Scientist: The target is YajD, a putative HNH nuclease from Bacillota, and the site is a largely helical surface bordered by loops. The binder is a nanobody, and numbering runs sequentially along each chain.

Target sequence: MFNFYKTSVWKSRREKILRRDKYCCRECKRYGKNREATTVHHVNPLEDYPQWRLESWNLISLCGKCHEKMHDRITDKLTALGLQWVERVERMKKIG

Starting nanobody: EVQLLESGGGEVQPGGSLRLSCAASGFTFELYYMSWYRQAPGKQREWVSTIKLTGGADYAESVKGRFTISRDNAKNTLYLQMSSLRAEDTAVYYCARLGRFSTGRTPSSADVWGQGTLVTVKP

Colleague: Every structure and outcome here comes from prediction rather than measurement.

Scientist: What happens with Y to F at position 32 in CDR1 and T to G at position 54 in CDR2?

Colleague: The variant badly underperforms the starting design in silico, with no reliable binding arrangement. Phenylalanine lacks the hydroxyl of Y32, which hydrogen bonds to target Y49, and glycine removes the side chain resting on target L83. Neither mutation can be blamed alone.

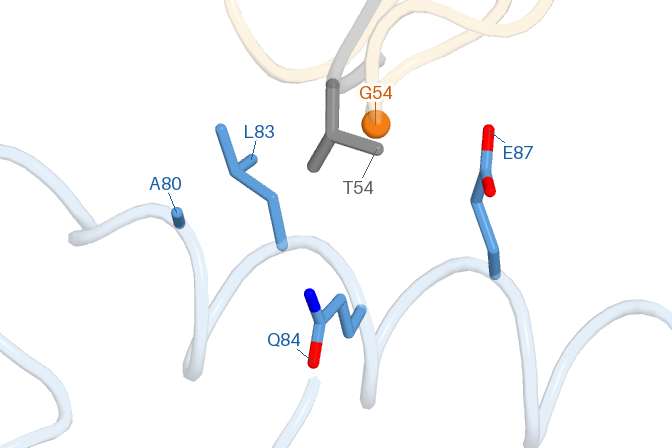
T to G at position 54 near target A80, L83, Q84 and E87, with the old side chain gray, the new residue orange and the target blue. Throughout, dashed lines are the polar contacts of just the one model drawn; a bond that most other predictions lack is treated as absent in the text.

Scientist: And T to L at position 54, with G to K at position 99 in CDR3?

Colleague: That pair is expected to help, and it becomes the baseline, the design that mutations now build on. Threonine touches only target L83, whereas leucine reaches A80, L83 and Q84. Position 99 makes no lasting contact either way, so greater nonpolar coverage by leucine is a plausible, though unisolated, cause.

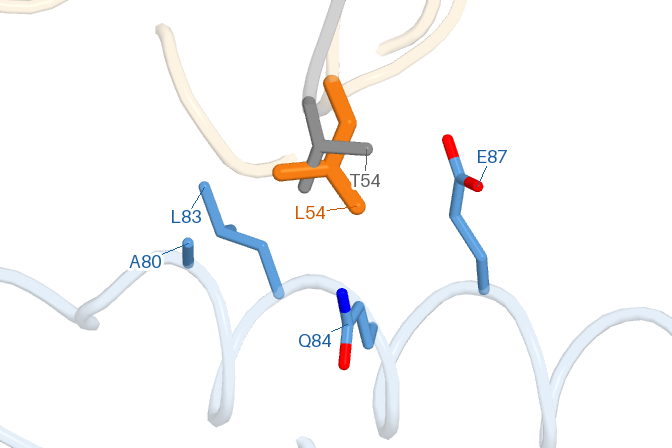
T to L at position 54, beside target A80, L83, Q84 and E87.

Scientist: What about T to K at position 28 and L to M at position 31, both in CDR1?

Colleague: They make no real difference in silico, so neither is kept. Lysine trades a hydrogen bond to target D48 for a salt bridge. Methionine keeps target Y49 and V86 but exchanges P45 and D48 for L78. Binder E30 also loses its salt bridge to target K77, so gains and losses may cancel.

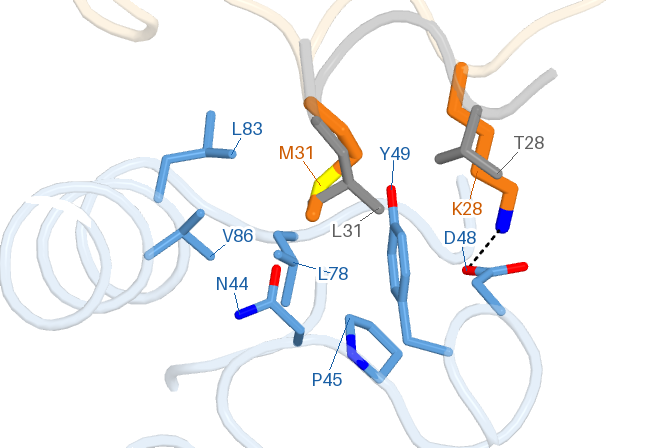
T to K at position 28 and L to M at position 31, with target P45, D48, Y49, L78 and V86.

Scientist: How does L to Y at position 54 fare?

Colleague: It is expected to hurt, and leucine stays. Tyrosine still meets target A80 and Q84 and adds a backbone hydrogen bond to E87, but loses L83. A branched aliphatic side chain probably fits against that leucine better than a flat ring does.

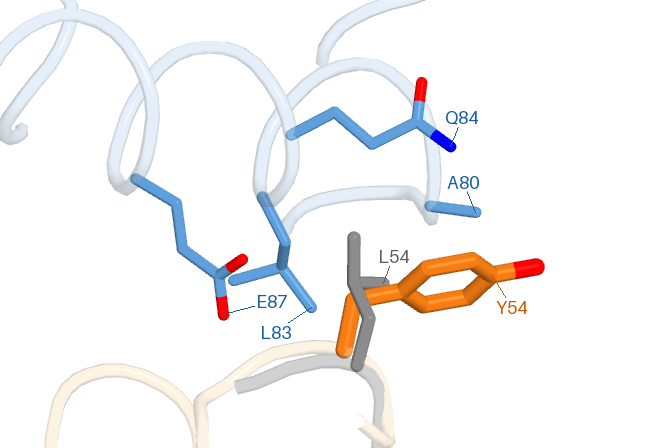
L to Y at position 54, among target A80, L83, Q84 and E87.

Scientist: And next door, L to Y at position 53?

Colleague: This variant ties with the baseline in silico and is set aside. Both residues lie against target V86 and E87. Tyrosine also reaches and hydrogen bonds to E90, but the backbone bond to E87 goes, as does binder F101's to E90. It looks like an even trade.

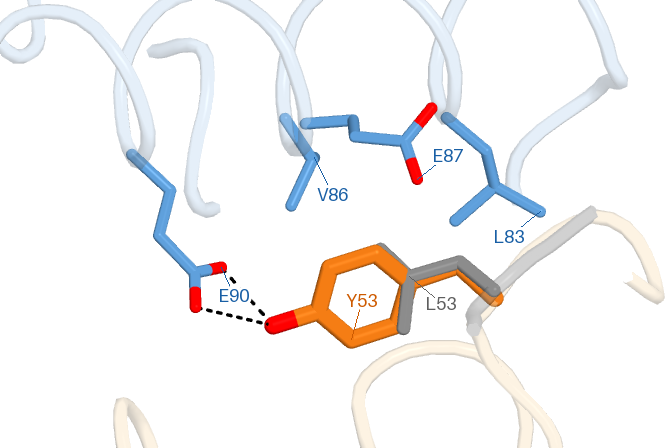
L to Y at position 53, with target L83, V86, E87 and E90.

Scientist: In CDR3, what does F to G at position 101 do?

Colleague: It underperforms in silico, so phenylalanine remains. The ring nestles against target W52, W57, E90 and K93, while glycine keeps only the backbone hydrogen bond to E90. Binder T103 also leaves target K94. The cost probably comes from uncovering the tryptophans and the nonpolar stems of the charged residues.

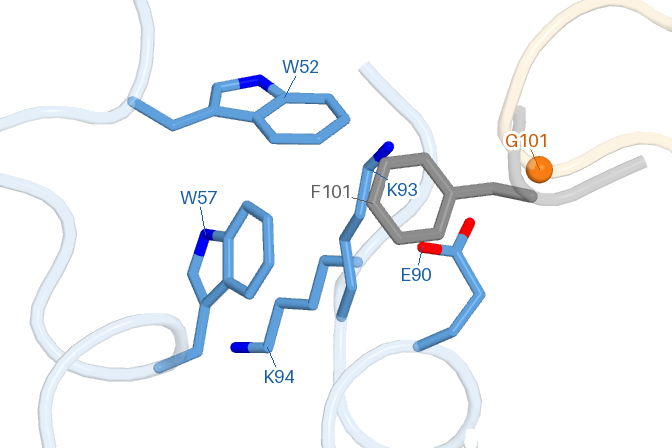
F to G at position 101, near target W52, W57, E90 and K93.

Scientist: Suppose we combine E to R at position 30 in CDR1 with L to H at position 54.

Colleague: That is expected to hurt severely, leaving no trustworthy model of the complex. E30 forms a salt bridge with target K77, which arginine could repel, and histidine brings a polar ring where leucine covers target A80, L83 and Q84. Either could be responsible, and both are dropped.

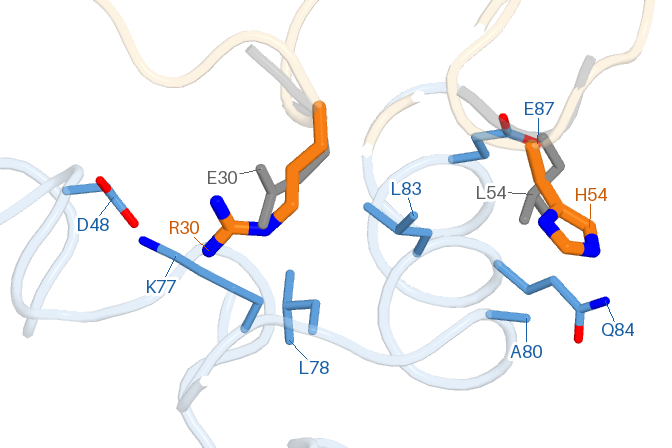
E to R at position 30 and L to H at position 54, with target K77, A80, L83 and Q84.

Scientist: What about T to S at position 28?

Colleague: The expected effect is neutral, and threonine stays. Serine preserves the hydrogen bond to target D48 but loses the packing against it, suggesting that threonine's methyl group adds little.

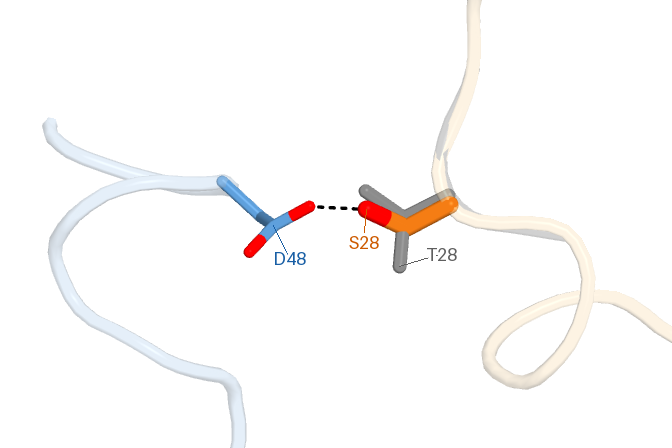
T to S at position 28, next to target D48.

Scientist: Within CDR3, how about F to Y at position 101 plus T to W at position 103?

Colleague: The pair underperforms by a wide margin in silico and is discarded. In the baseline, F101 sits by the target's W52 and W57, and T103 touches target K94. An added hydroxyl or a bulky indole might crowd those surfaces, but the variant's placement is too uncertain to tell.

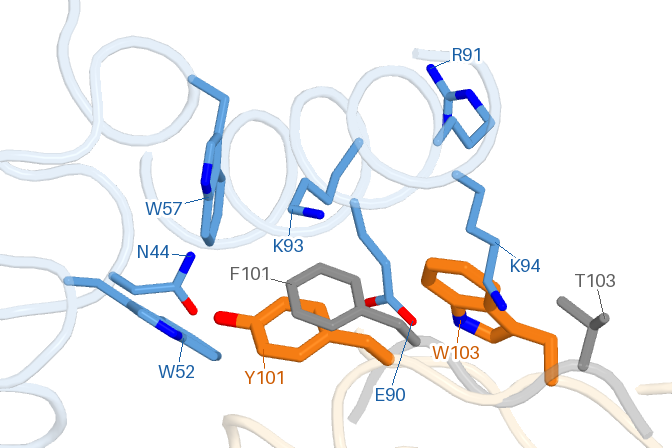
F to Y at position 101 and T to W at position 103, overlaid on the baseline pose near target W52, W57 and K94.

Scientist: And T to Y at position 28, with S to D at position 102 in CDR3?

Colleague: Together they are expected to hurt greatly, with no dependable docking, so the baseline holds. Tyrosine may be too large to replace threonine against target D48. S102 only grazes target E90 and K94, and aspartate there might be repelled by E90. The two effects cannot be separated.

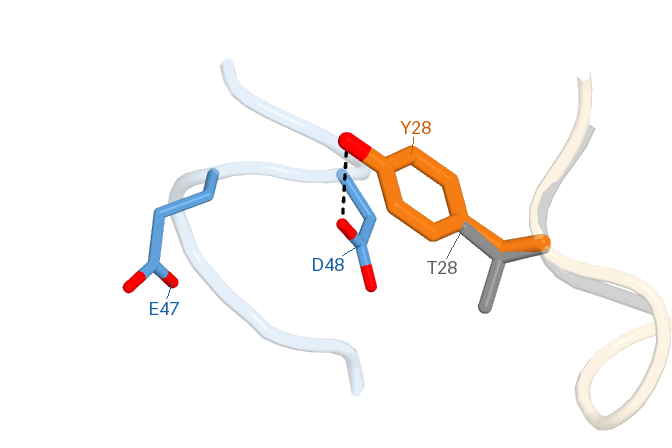
T to Y at position 28, beside target E47 and D48.

Scientist: What follows from L to N at position 54 and R to Y at position 100 in CDR3?

Colleague: This variant sharply underperforms in silico, finds no convincing fit and is not kept. R100 hydrogen bonds to target N44 and Y49, leans on Y49 and W52, and forms a salt bridge with E90. Tyrosine cannot supply that charge, while asparagine removes leucine's nonpolar surface by target L83. Both may contribute.

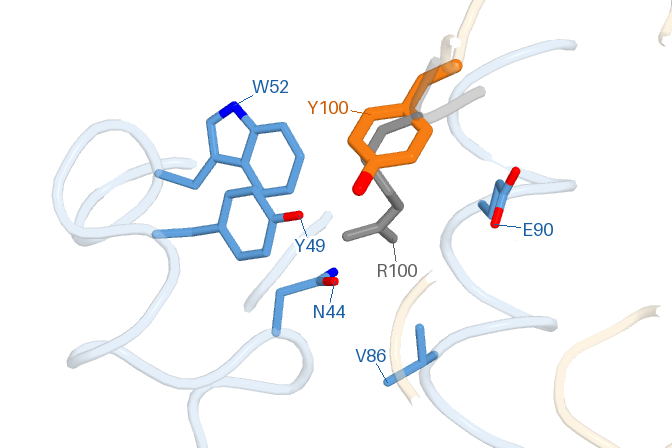
R to Y at position 100, overlaid on the baseline pose with target N44, Y49, W52 and E90.

Scientist: In CDR1, what about E to Q at position 30 and Y to F at position 33?

Colleague: The variant outperforms the baseline in silico and replaces it. Glutamine gives up the salt bridge to target K77, keeps L83, and both touches L78 and hydrogen bonds to its backbone. Unlike glutamate, its amide can donate a hydrogen bond, which may suit that loop. Phenylalanine keeps tyrosine's contact with target E87 but not E90, and binder L54 gains a backbone bond to E87. The credit belongs to the pair.

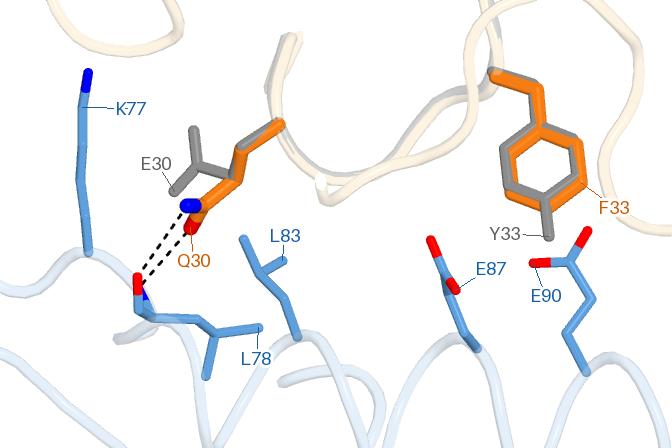
E to Q at position 30 and Y to F at position 33, with target K77, L78, L83, E87 and E90.

Scientist: On that baseline, how do Y to W at position 32 and L to Y at position 53 fare?

Colleague: They are expected to neither help nor hurt, and are left out. Tryptophan loses the hydrogen bond to target Y49 and merely brushes it. Y53 gains a hydrogen bond to target E90 but gives up L83 and the backbone bond to E87, so the larger rings apparently bring no net benefit.

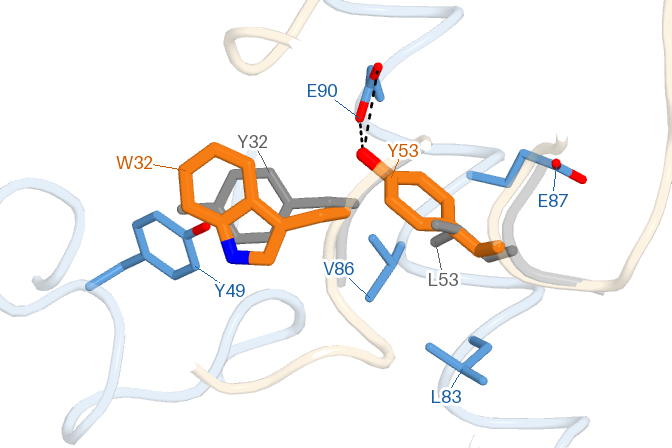
Y to W at position 32 and L to Y at position 53, near target Y49, L83, E87 and E90.

Scientist: What does A to Y at position 110 in CDR3 do?

Colleague: Performance in silico is essentially unchanged, so alanine stays. Neither residue holds a contact with the target. Binder S102 picks up a backbone hydrogen bond to target K94, without evident benefit.

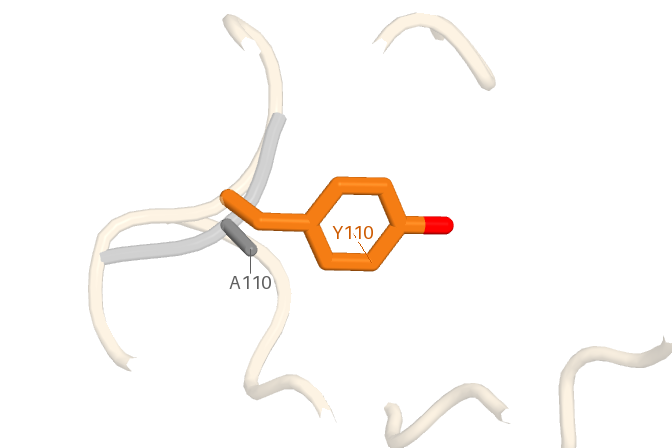
A to Y at position 110, with no target residue close enough to show.

Scientist: And G to S at position 104, in the same loop?

Colleague: It is expected to help, and it joins the baseline. Neither residue steadily engages the target. The bond from binder S102 to target K94 appears again, but it also accompanies the neutral mutation at position 110, so contacts do not explain the gain. Serine might restrict the loop's flexibility.

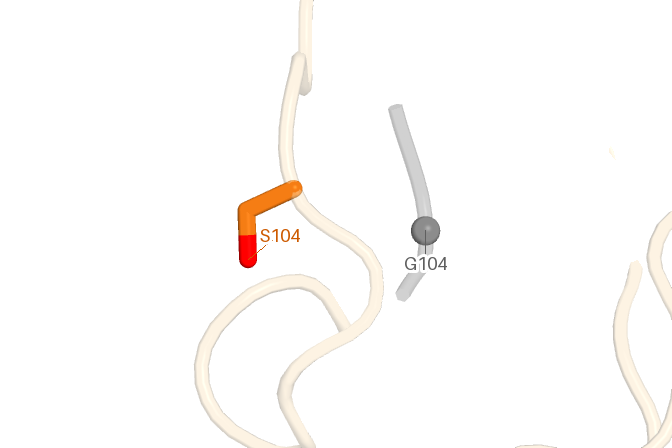
G to S at position 104, with the previous binder overlaid on the new pose.

Scientist: How about Y to A at position 32?

Colleague: Alanine outperforms tyrosine in silico and is carried forward. The hydrogen bond to target Y49 disappears, and alanine makes no stable contact. However, binder Q30 gains packing against target K77, and binder F33 against E87 and E90. A smaller side chain may let its CDR1 neighbours settle closer.

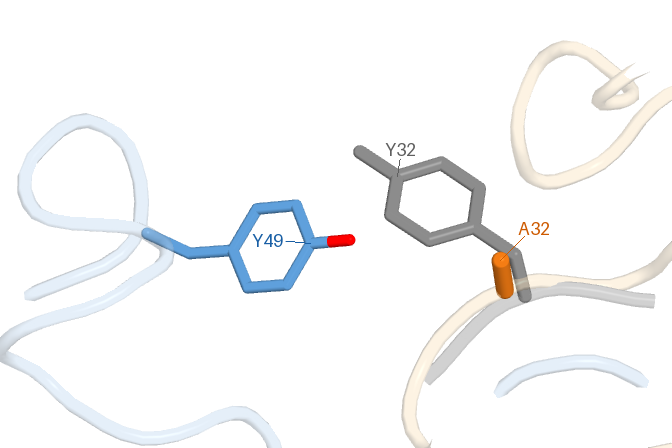
Y to A at position 32, near target Y49.

Scientist: And T to S at position 28, with R to G at position 100?

Colleague: That combination heavily underperforms in silico and is dropped. Glycine loses arginine's hydrogen bonds to target N44 and Y49, its packing against W52 and its salt bridge to E90. Serine scarcely reaches target D48, and binder F33 loses E87 and E90. Since the serine mutation alone is neutral on an earlier baseline, losing arginine is the likelier cause.

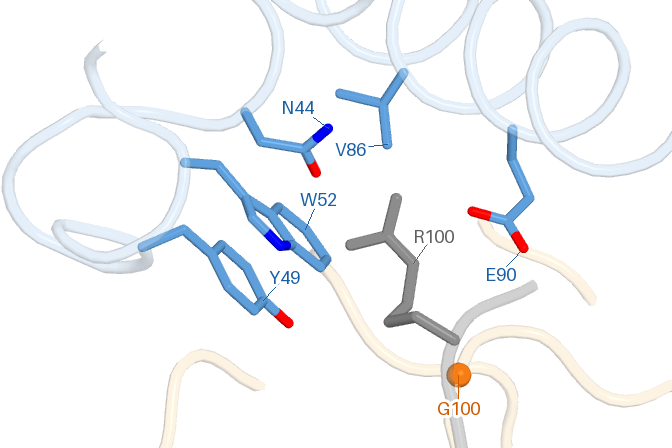
R to G at position 100, with target N44, Y49, W52 and E90.

Scientist: Which design comes out best overall?

Colleague: The one carrying Q30, A32, F33, L54, K99 and S104. It far outperforms the starting design in silico, and its interface is predicted with confidence.

Final nanobody: EVQLLESGGGEVQPGGSLRLSCAASGFTFQLAFMSWYRQAPGKQREWVSTIKLLGGADYAESVKGRFTISRDNAKNTLYLQMSSLRAEDTAVYYCARLKRFSTSRTPSSADVWGQGTLVTVKP

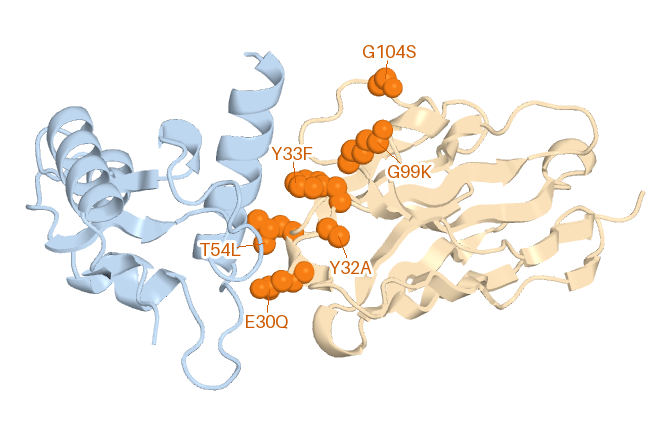
The final complex, with the target pale blue, the binder pale orange and side chains that differ from the start as orange spheres.

Scientist: So what does this target want from a binder?

Colleague: The predictions favor two CDR3 anchors: arginine at 100, linking target N44, Y49 and E90, and phenylalanine at 101 against W52 and W57. In CDR2 they favor nonpolar side chains along the target helix from A80 to E87, with leucine at 54 and either leucine or tyrosine at 53. In CDR1 they favor glutamine at 30 paired with phenylalanine at 33, plus a small residue at 32, while threonine or serine at 28 serves target D48. Serine at 104 is preferred, apparently for indirect reasons.

They argue against stripping either anchor to glycine or putting tyrosine at 54. More tentatively, since these mutations come only in pairs, they disfavor glycine, histidine or asparagine at 54, arginine at 30, aspartate at 102, tyrosine at either anchor, and large aromatics at 28 or 103.